The target was a 4-vinyl reductase 4VR domain-containing protein from unclassified Candidatus Altiarchaeales.

Target sequence: MESIQLEREEILEIKKLINSILGKSARGLFYSIGQIIGRNIAKKAMNKNREKYFNKAGDIILKRNIAEFISFEGDVITTKNCVEVLDEKKIASDANKCHIMRGLIVALYEVYQNKKRYCEELECQSLGAERCVFKIEKEAF

Starting nanobody, numbered sequentially along the chain: QVQLVESGGGLVQAGGSLRLSCAASGFTISNASVAWYRQAPGKEREWVAAIYHSSSFTKYADSVKGRFTISRDNAKNTVYLQMNSLKPEDTAVYYCYVFTGGDYWGQGTQVTVSA

All structures were computer models, and all effects on binding were predicted from them rather than measured.

The first design combined A32Y and S33V in CDR1. Binder A32 had no steady partner, while S33 rested against target F69. With these replacements introduced, predicted affinity rose, and both were kept. V33 stayed on target F69, and Y32 reached target E73 with packing and a hydrogen bond. That added reach may have outweighed the hydrogen bonds lost elsewhere, although neither replacement was tested alone.

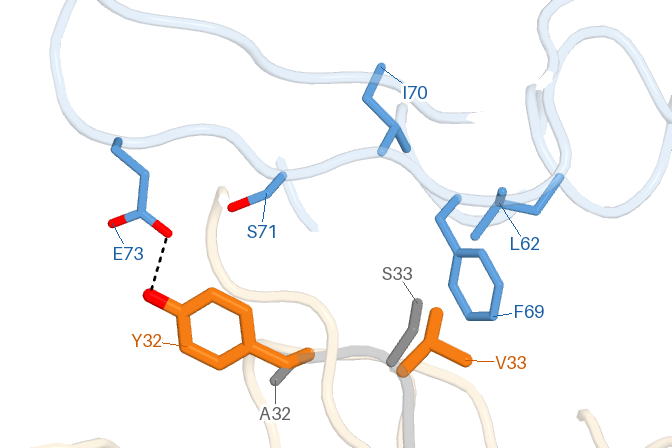
S33V and A32Y near target F69, S71 and E73, with old side chains gray, new ones orange and target residues blue. Here and below, any dashes link polar atoms that lie close in one sampled model; a bond that most other predictions lack is treated as absent in the text.

Next came S54G, Y97P and G102F. Binder S54 had a backbone hydrogen bond to target D59, Y97 lay against target F69, and G102 had no regular contact. Added to the best design so far, the replacements produced a large loss in predicted binding and were dropped. The binder could not be placed reliably. Proline may have distorted the backbone entering CDR3 while removing an aromatic contact.

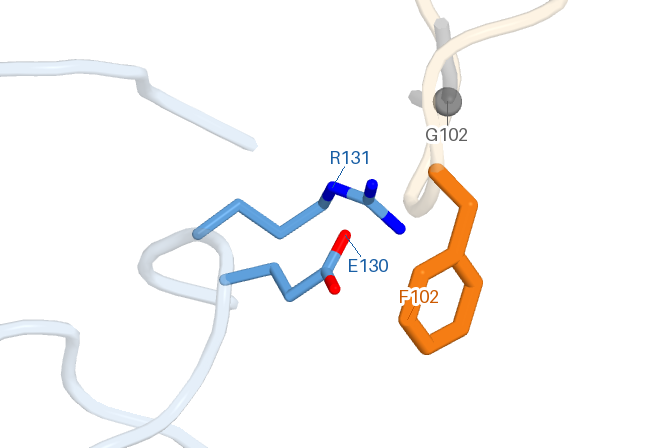
G102F laid onto the earlier design's pose, near target E130 and R131.

Another design carried N31S, Y52F, G101P and G102K. Binder N31 hydrogen-bonded to target E51 and N55, Y52 touched target L62, G101 grazed target S71, T78 and R131, and G102 lacked a partner. This variant showed far poorer predicted binding and was set aside. No dependable complex emerged, so strain from proline in CDR3 was only one possible cause.

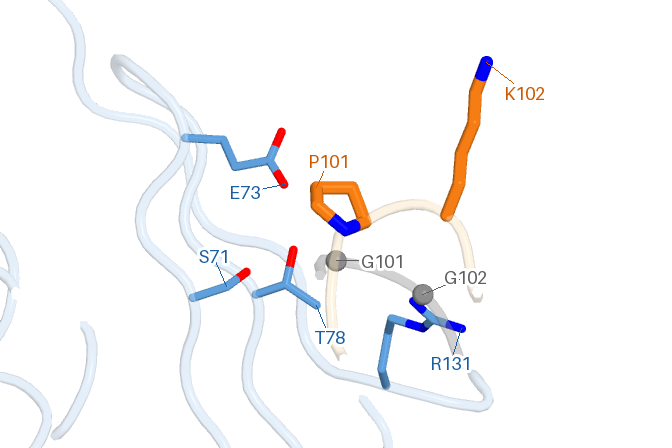
G101P and G102K near target S71, E73, T78 and R131.

Y52F was then joined by H53L and R101 in place of glycine (G101R). Binder Y52 touched target L62, H53 met target N55 and hydrogen-bonded to D59, and G101 only brushed the surface. The replacements presumably made the binder superior to the best design so far, and all were carried forward. F52 spread across target D59, L62 and K63, while L53 settled against target N55, G58 and F72. R101 made backbone hydrogen bonds to target E73 and R131, a salt bridge to E123 and contact with V133. Broader nonpolar packing in CDR2 and firmer anchoring of CDR3 could both have helped.

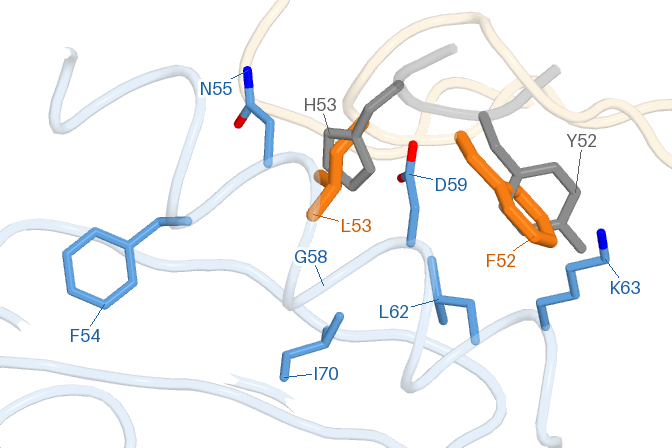
H53L and Y52F near target N55, G58, D59, L62 and K63.

F52Y and R101L altered the binder's ring on target D59, L62 and K63 and its arginine paired with target E123. The binder ended up binding worse in the prediction, so neither was kept. Y52 touched only target L62, and L101 retained the backbone hydrogen bonds without the salt bridge. Narrower packing by the more polar ring plausibly contributed.

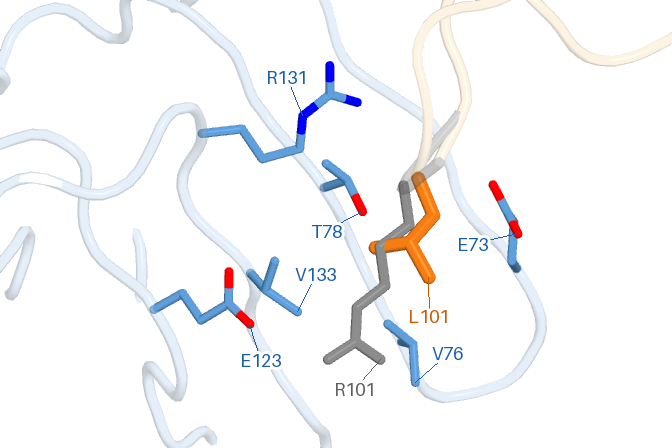
R101L near target E73, E123, R131 and V133.

N31Q lengthened a binder side chain hydrogen-bonded to target E51 and N55, while D103N neutralized one paired with target R131 and close to the like-charged E130. Together they severely compromised predicted affinity and were discarded. The model gave no trustworthy placement, but disruption of these polar contacts was a reasonable guess.

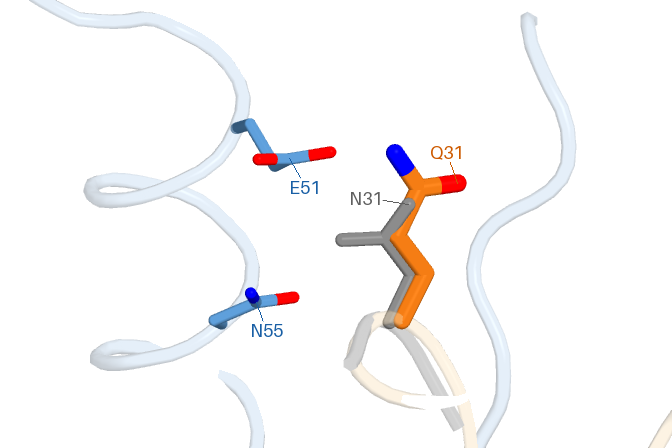
N31Q laid onto the earlier design's pose, near target E51 and N55.

The next design combined Y32L, F52Y, L53H and D103E. Binder Y32 lay on target S71 and E73, F52 and L53 covered the target helix around G58 and L62, and D103 paired with target R131. With these introduced, predicted affinity fell sharply, and the design was dropped. L32 had no steady contact, Y52 again touched only target L62, H53 hydrogen-bonded to target D59 and I70, and E103 paired with target K80. The new polar contacts apparently could not offset the lost packing and weaker CDR3 anchoring.

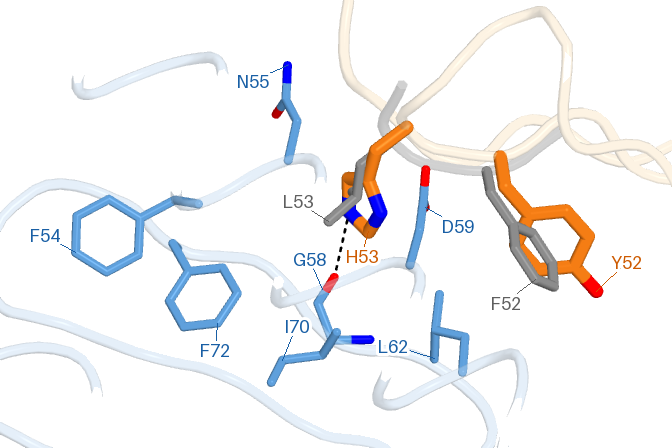
L53H and F52Y near target N55, D59, L62, I70 and F72.

T28S, S30K, N31G and G102R came together. Binder T28 had no steady partner, S30 brushed target E51 and N55, N31 hydrogen-bonded to both, and G102 grazed target R131. Introduced into the best design so far, they produced a gain in predicted binding and were all retained. K30 lay against target E51 and formed a salt bridge with it, while binder S28, G31 and R102 made little or no contact. Position 30 may have taken over the role of position 31. Binder R101 lost its salt bridge to target E123, suggesting that this pairing was dispensable.

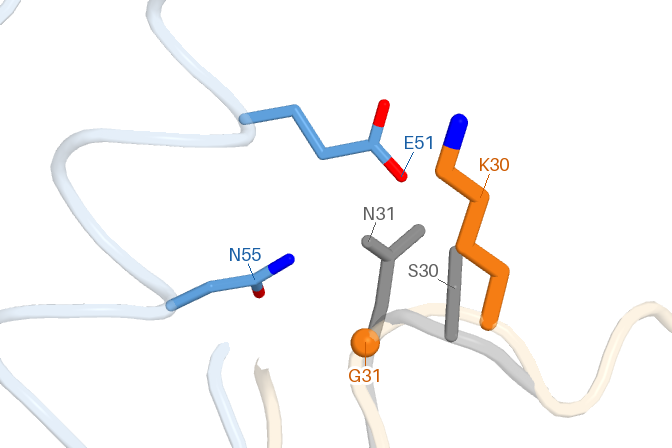
N31G and S30K near target E51 and N55.

V33T and F99W followed. Binder V33 touched target F69, and F99 lay across the target's strands at F69, I70, S71, T78, T79 and K80, also reaching R131. The variant showed much poorer predicted binding and was rejected. Both new residues kept the same partners, so their contacts did not explain the loss. Tryptophan's bulk or threonine's polarity may have suited this surface less well.

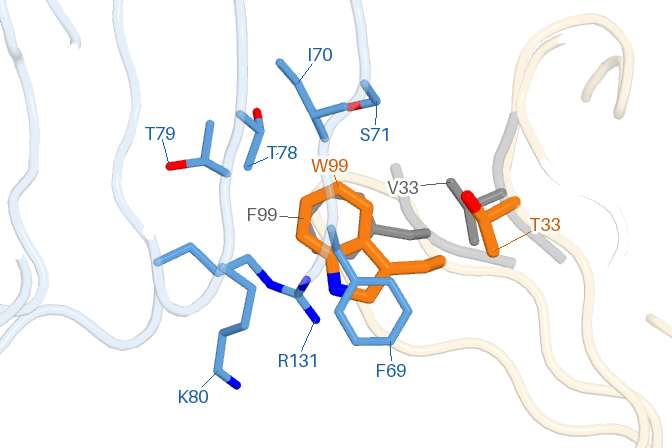
F99W and V33T near target F69, S71, T78 and K80.

Another design joined F52Y, S56T and F99Y. Binder F52 covered target D59, L62 and K63, S56 skimmed target D59, and F99 occupied the strand patch. These replacements presumably left the binder far inferior to the best design so far, and none was kept. Y52 withdrew to target L62, T56 had no steady contact, and binder Y97 lost target F69. Y99 hydrogen-bonded to the backbone of target T79 and K80, perhaps too little return for stripping water from its hydroxyl.

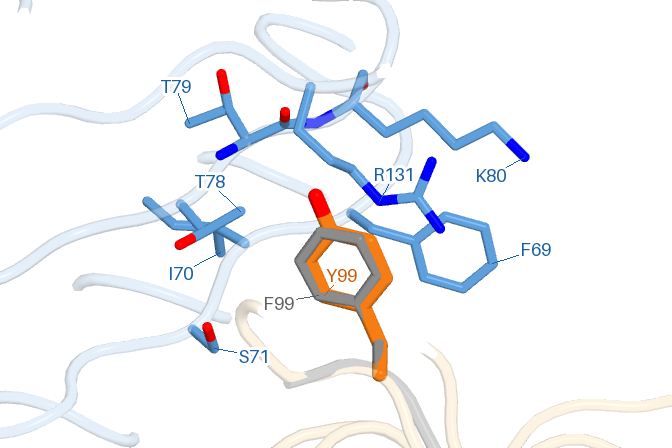
F99Y near target F69, T78, T79 and K80.

F52L, L53A and F99W changed the binder's nonpolar contacts: F52 around target L62, L53 on target N55, G58 and F72, and F99 on the strands. The binder ended up far worse in predicted binding, and the design was abandoned. No reliable arrangement was found. Shrinking the CDR2 side chains while enlarging the one in CDR3 may have spoiled the fit.

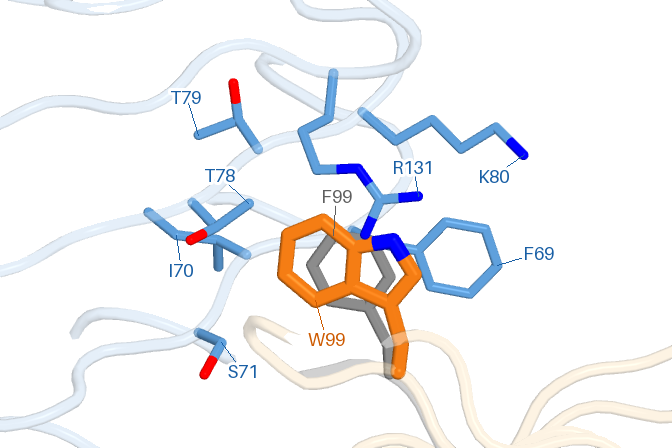
F99W near target F69, I70, S71 and K80.

F52L was also tried with L53Q and F57P. Binder F52 and F57 shared target D59 and K63, while L53 reached target F72. The replacements greatly compromised predicted affinity and were dropped. L52 kept its partners, Q53 lost target F72 but hydrogen-bonded to the I70 backbone, and P57 lost target K63. Reduced nonpolar coverage, possibly with proline straining CDR2, was a likely cause.

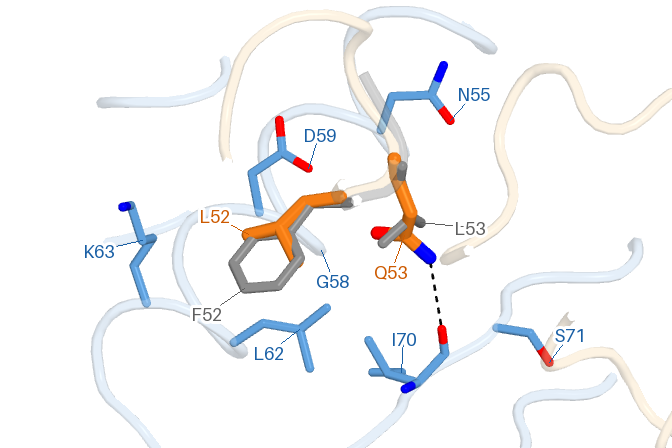
L53Q and F52L near target N55, D59, L62, K63 and I70.

K30Y and S55G replaced the binder lysine paired with target E51 and a serine without a steady partner. With both introduced, predicted affinity rose, making this the best design so far. Y30 rested on target E51 and hydrogen-bonded to N55, while binder G55 remained without regular contact. The ring and its hydroxyl may have served better than a salt bridge, or glycine may have eased the CDR2 turn.

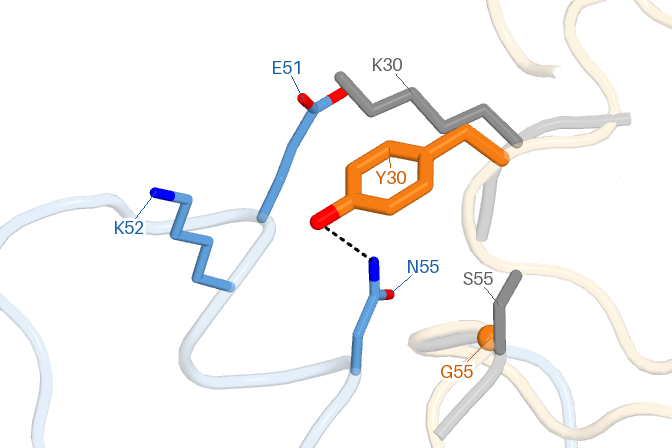
K30Y and S55G near target E51, K52 and N55.

S54A was paired with F99Y. Binder S54 touched target N55 and held D59 through both backbone and side chain, while F99 sat on the strands. The pair produced a large loss in computed binding and was not retained. A54 lost the side-chain hydrogen bond, and Y99 again bonded to the backbone of target T79 and K80. Removing a useful hydroxyl and burying another could each have been costly.

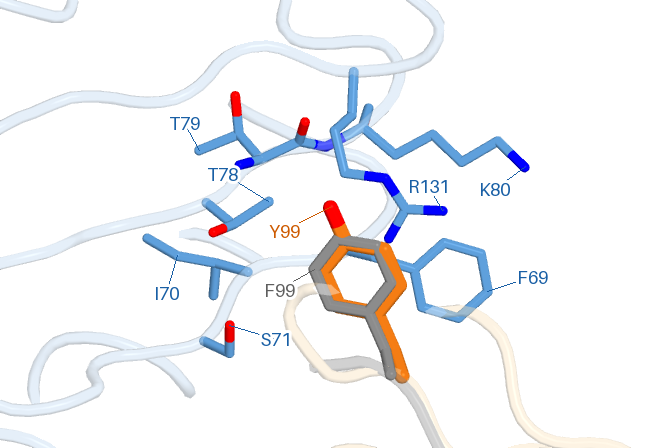
F99Y near target F69, I70, T79 and K80.

G31S, L53Q and F99W came next. Binder G31 grazed target N55, L53 met target N55, G58 and F72, and F99 covered the strand patch. The variant showed far poorer predicted binding and was set aside. It had no credible placement to inspect, although binder Q53 and W99 had each appeared in earlier losses, hinting at a preference for leucine and phenylalanine there.

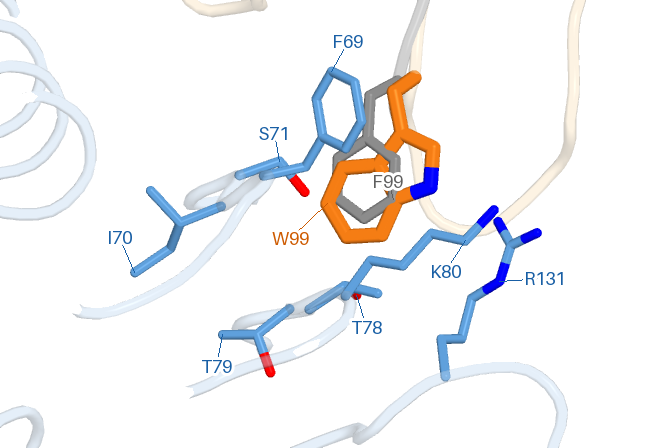
F99W near target F69, S71, T79 and K80.

R101D and R102L removed neighbouring binder arginines. R101 touched target V76 and made backbone hydrogen bonds to E73 and R131, while R102 only brushed target R131. The result was predicted to be far inferior to the best design so far and was discarded. The complex could not be modelled with confidence, but aspartate near target E73 and E123 may have been repelled.

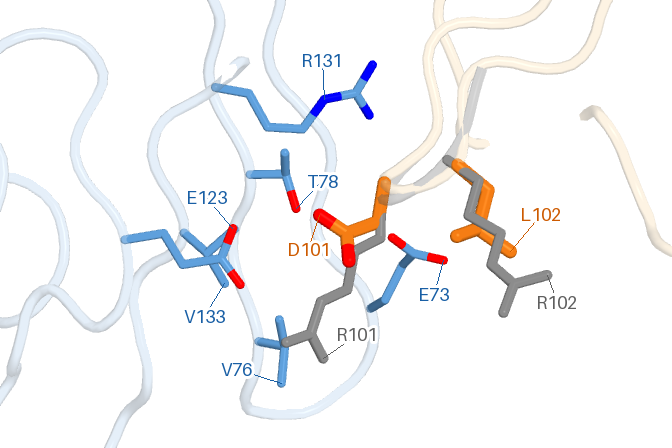
R101D and R102L laid onto the earlier design's pose, near target E73, V76, E123 and R131.

Y32N, L53E, S54G and R101G were combined. Binder Y32 lay on target S71 and E73, L53 and S54 held the helix around target N55 and D59, and R101 bonded to target E73 and R131. The binder ended up binding much worse in the prediction, and none was kept. No convincing complex formed. Smaller side chains and a negative charge near target D59 were plausible causes.

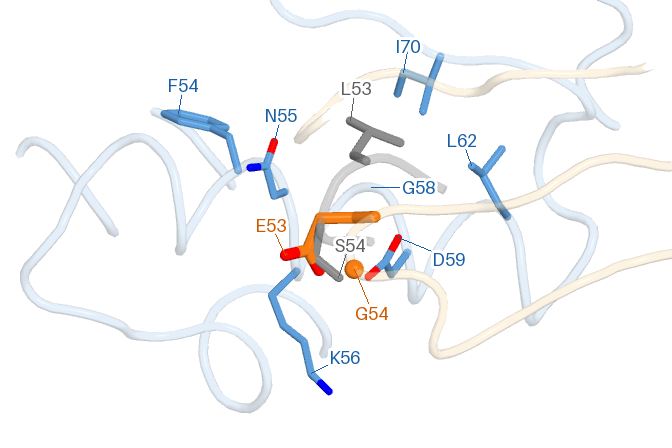
L53E and S54G near target N55, G58, D59 and L62.

The overall best design carried T28S, S30Y, N31G, A32Y, S33V, Y52F, H53L, S55G, G101R and G102R. It was predicted to bind far better than the starting nanobody, with a confidently modelled interface.

Final sequence: QVQLVESGGGLVQAGGSLRLSCAASGFSIYGYVVAWYRQAPGKEREWVAAIFLSGSFTKYADSVKGRFTISRDNAKNTVYLQMNSLKPEDTAVYYCYVFTRRDYWGQGTQVTVSA

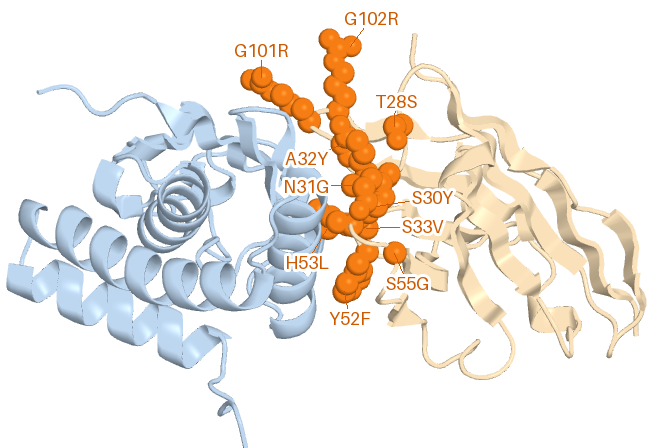
The final complex, with the target pale blue, the binder pale orange and side chains that differ from the start as orange spheres.

The predictions favored nonpolar packing bordered by polar anchors, although replacements always came in groups and individual preferences remained inferences. Along the target's helical surface, they favored binder F52, L53 and F57 for packing, S54 for hydrogen bonds to target D59, and Y30 against target E51 and N55. On the strands, they favored phenylalanine at binder position 99, with V33 and Y97 on target F69 and Y32 on target S71 and E73. Binder T100, R101 and D103 anchored CDR3 around target R131 through backbone hydrogen bonds and a salt bridge.

They disfavored designs with tryptophan or tyrosine at binder position 99, a return to tyrosine at 52, small or polar residues at 53, loss of serine at 54 or arginine at 101, or proline in the binding loops. Extra hydrogen bonds alone were no assurance of better predicted binding.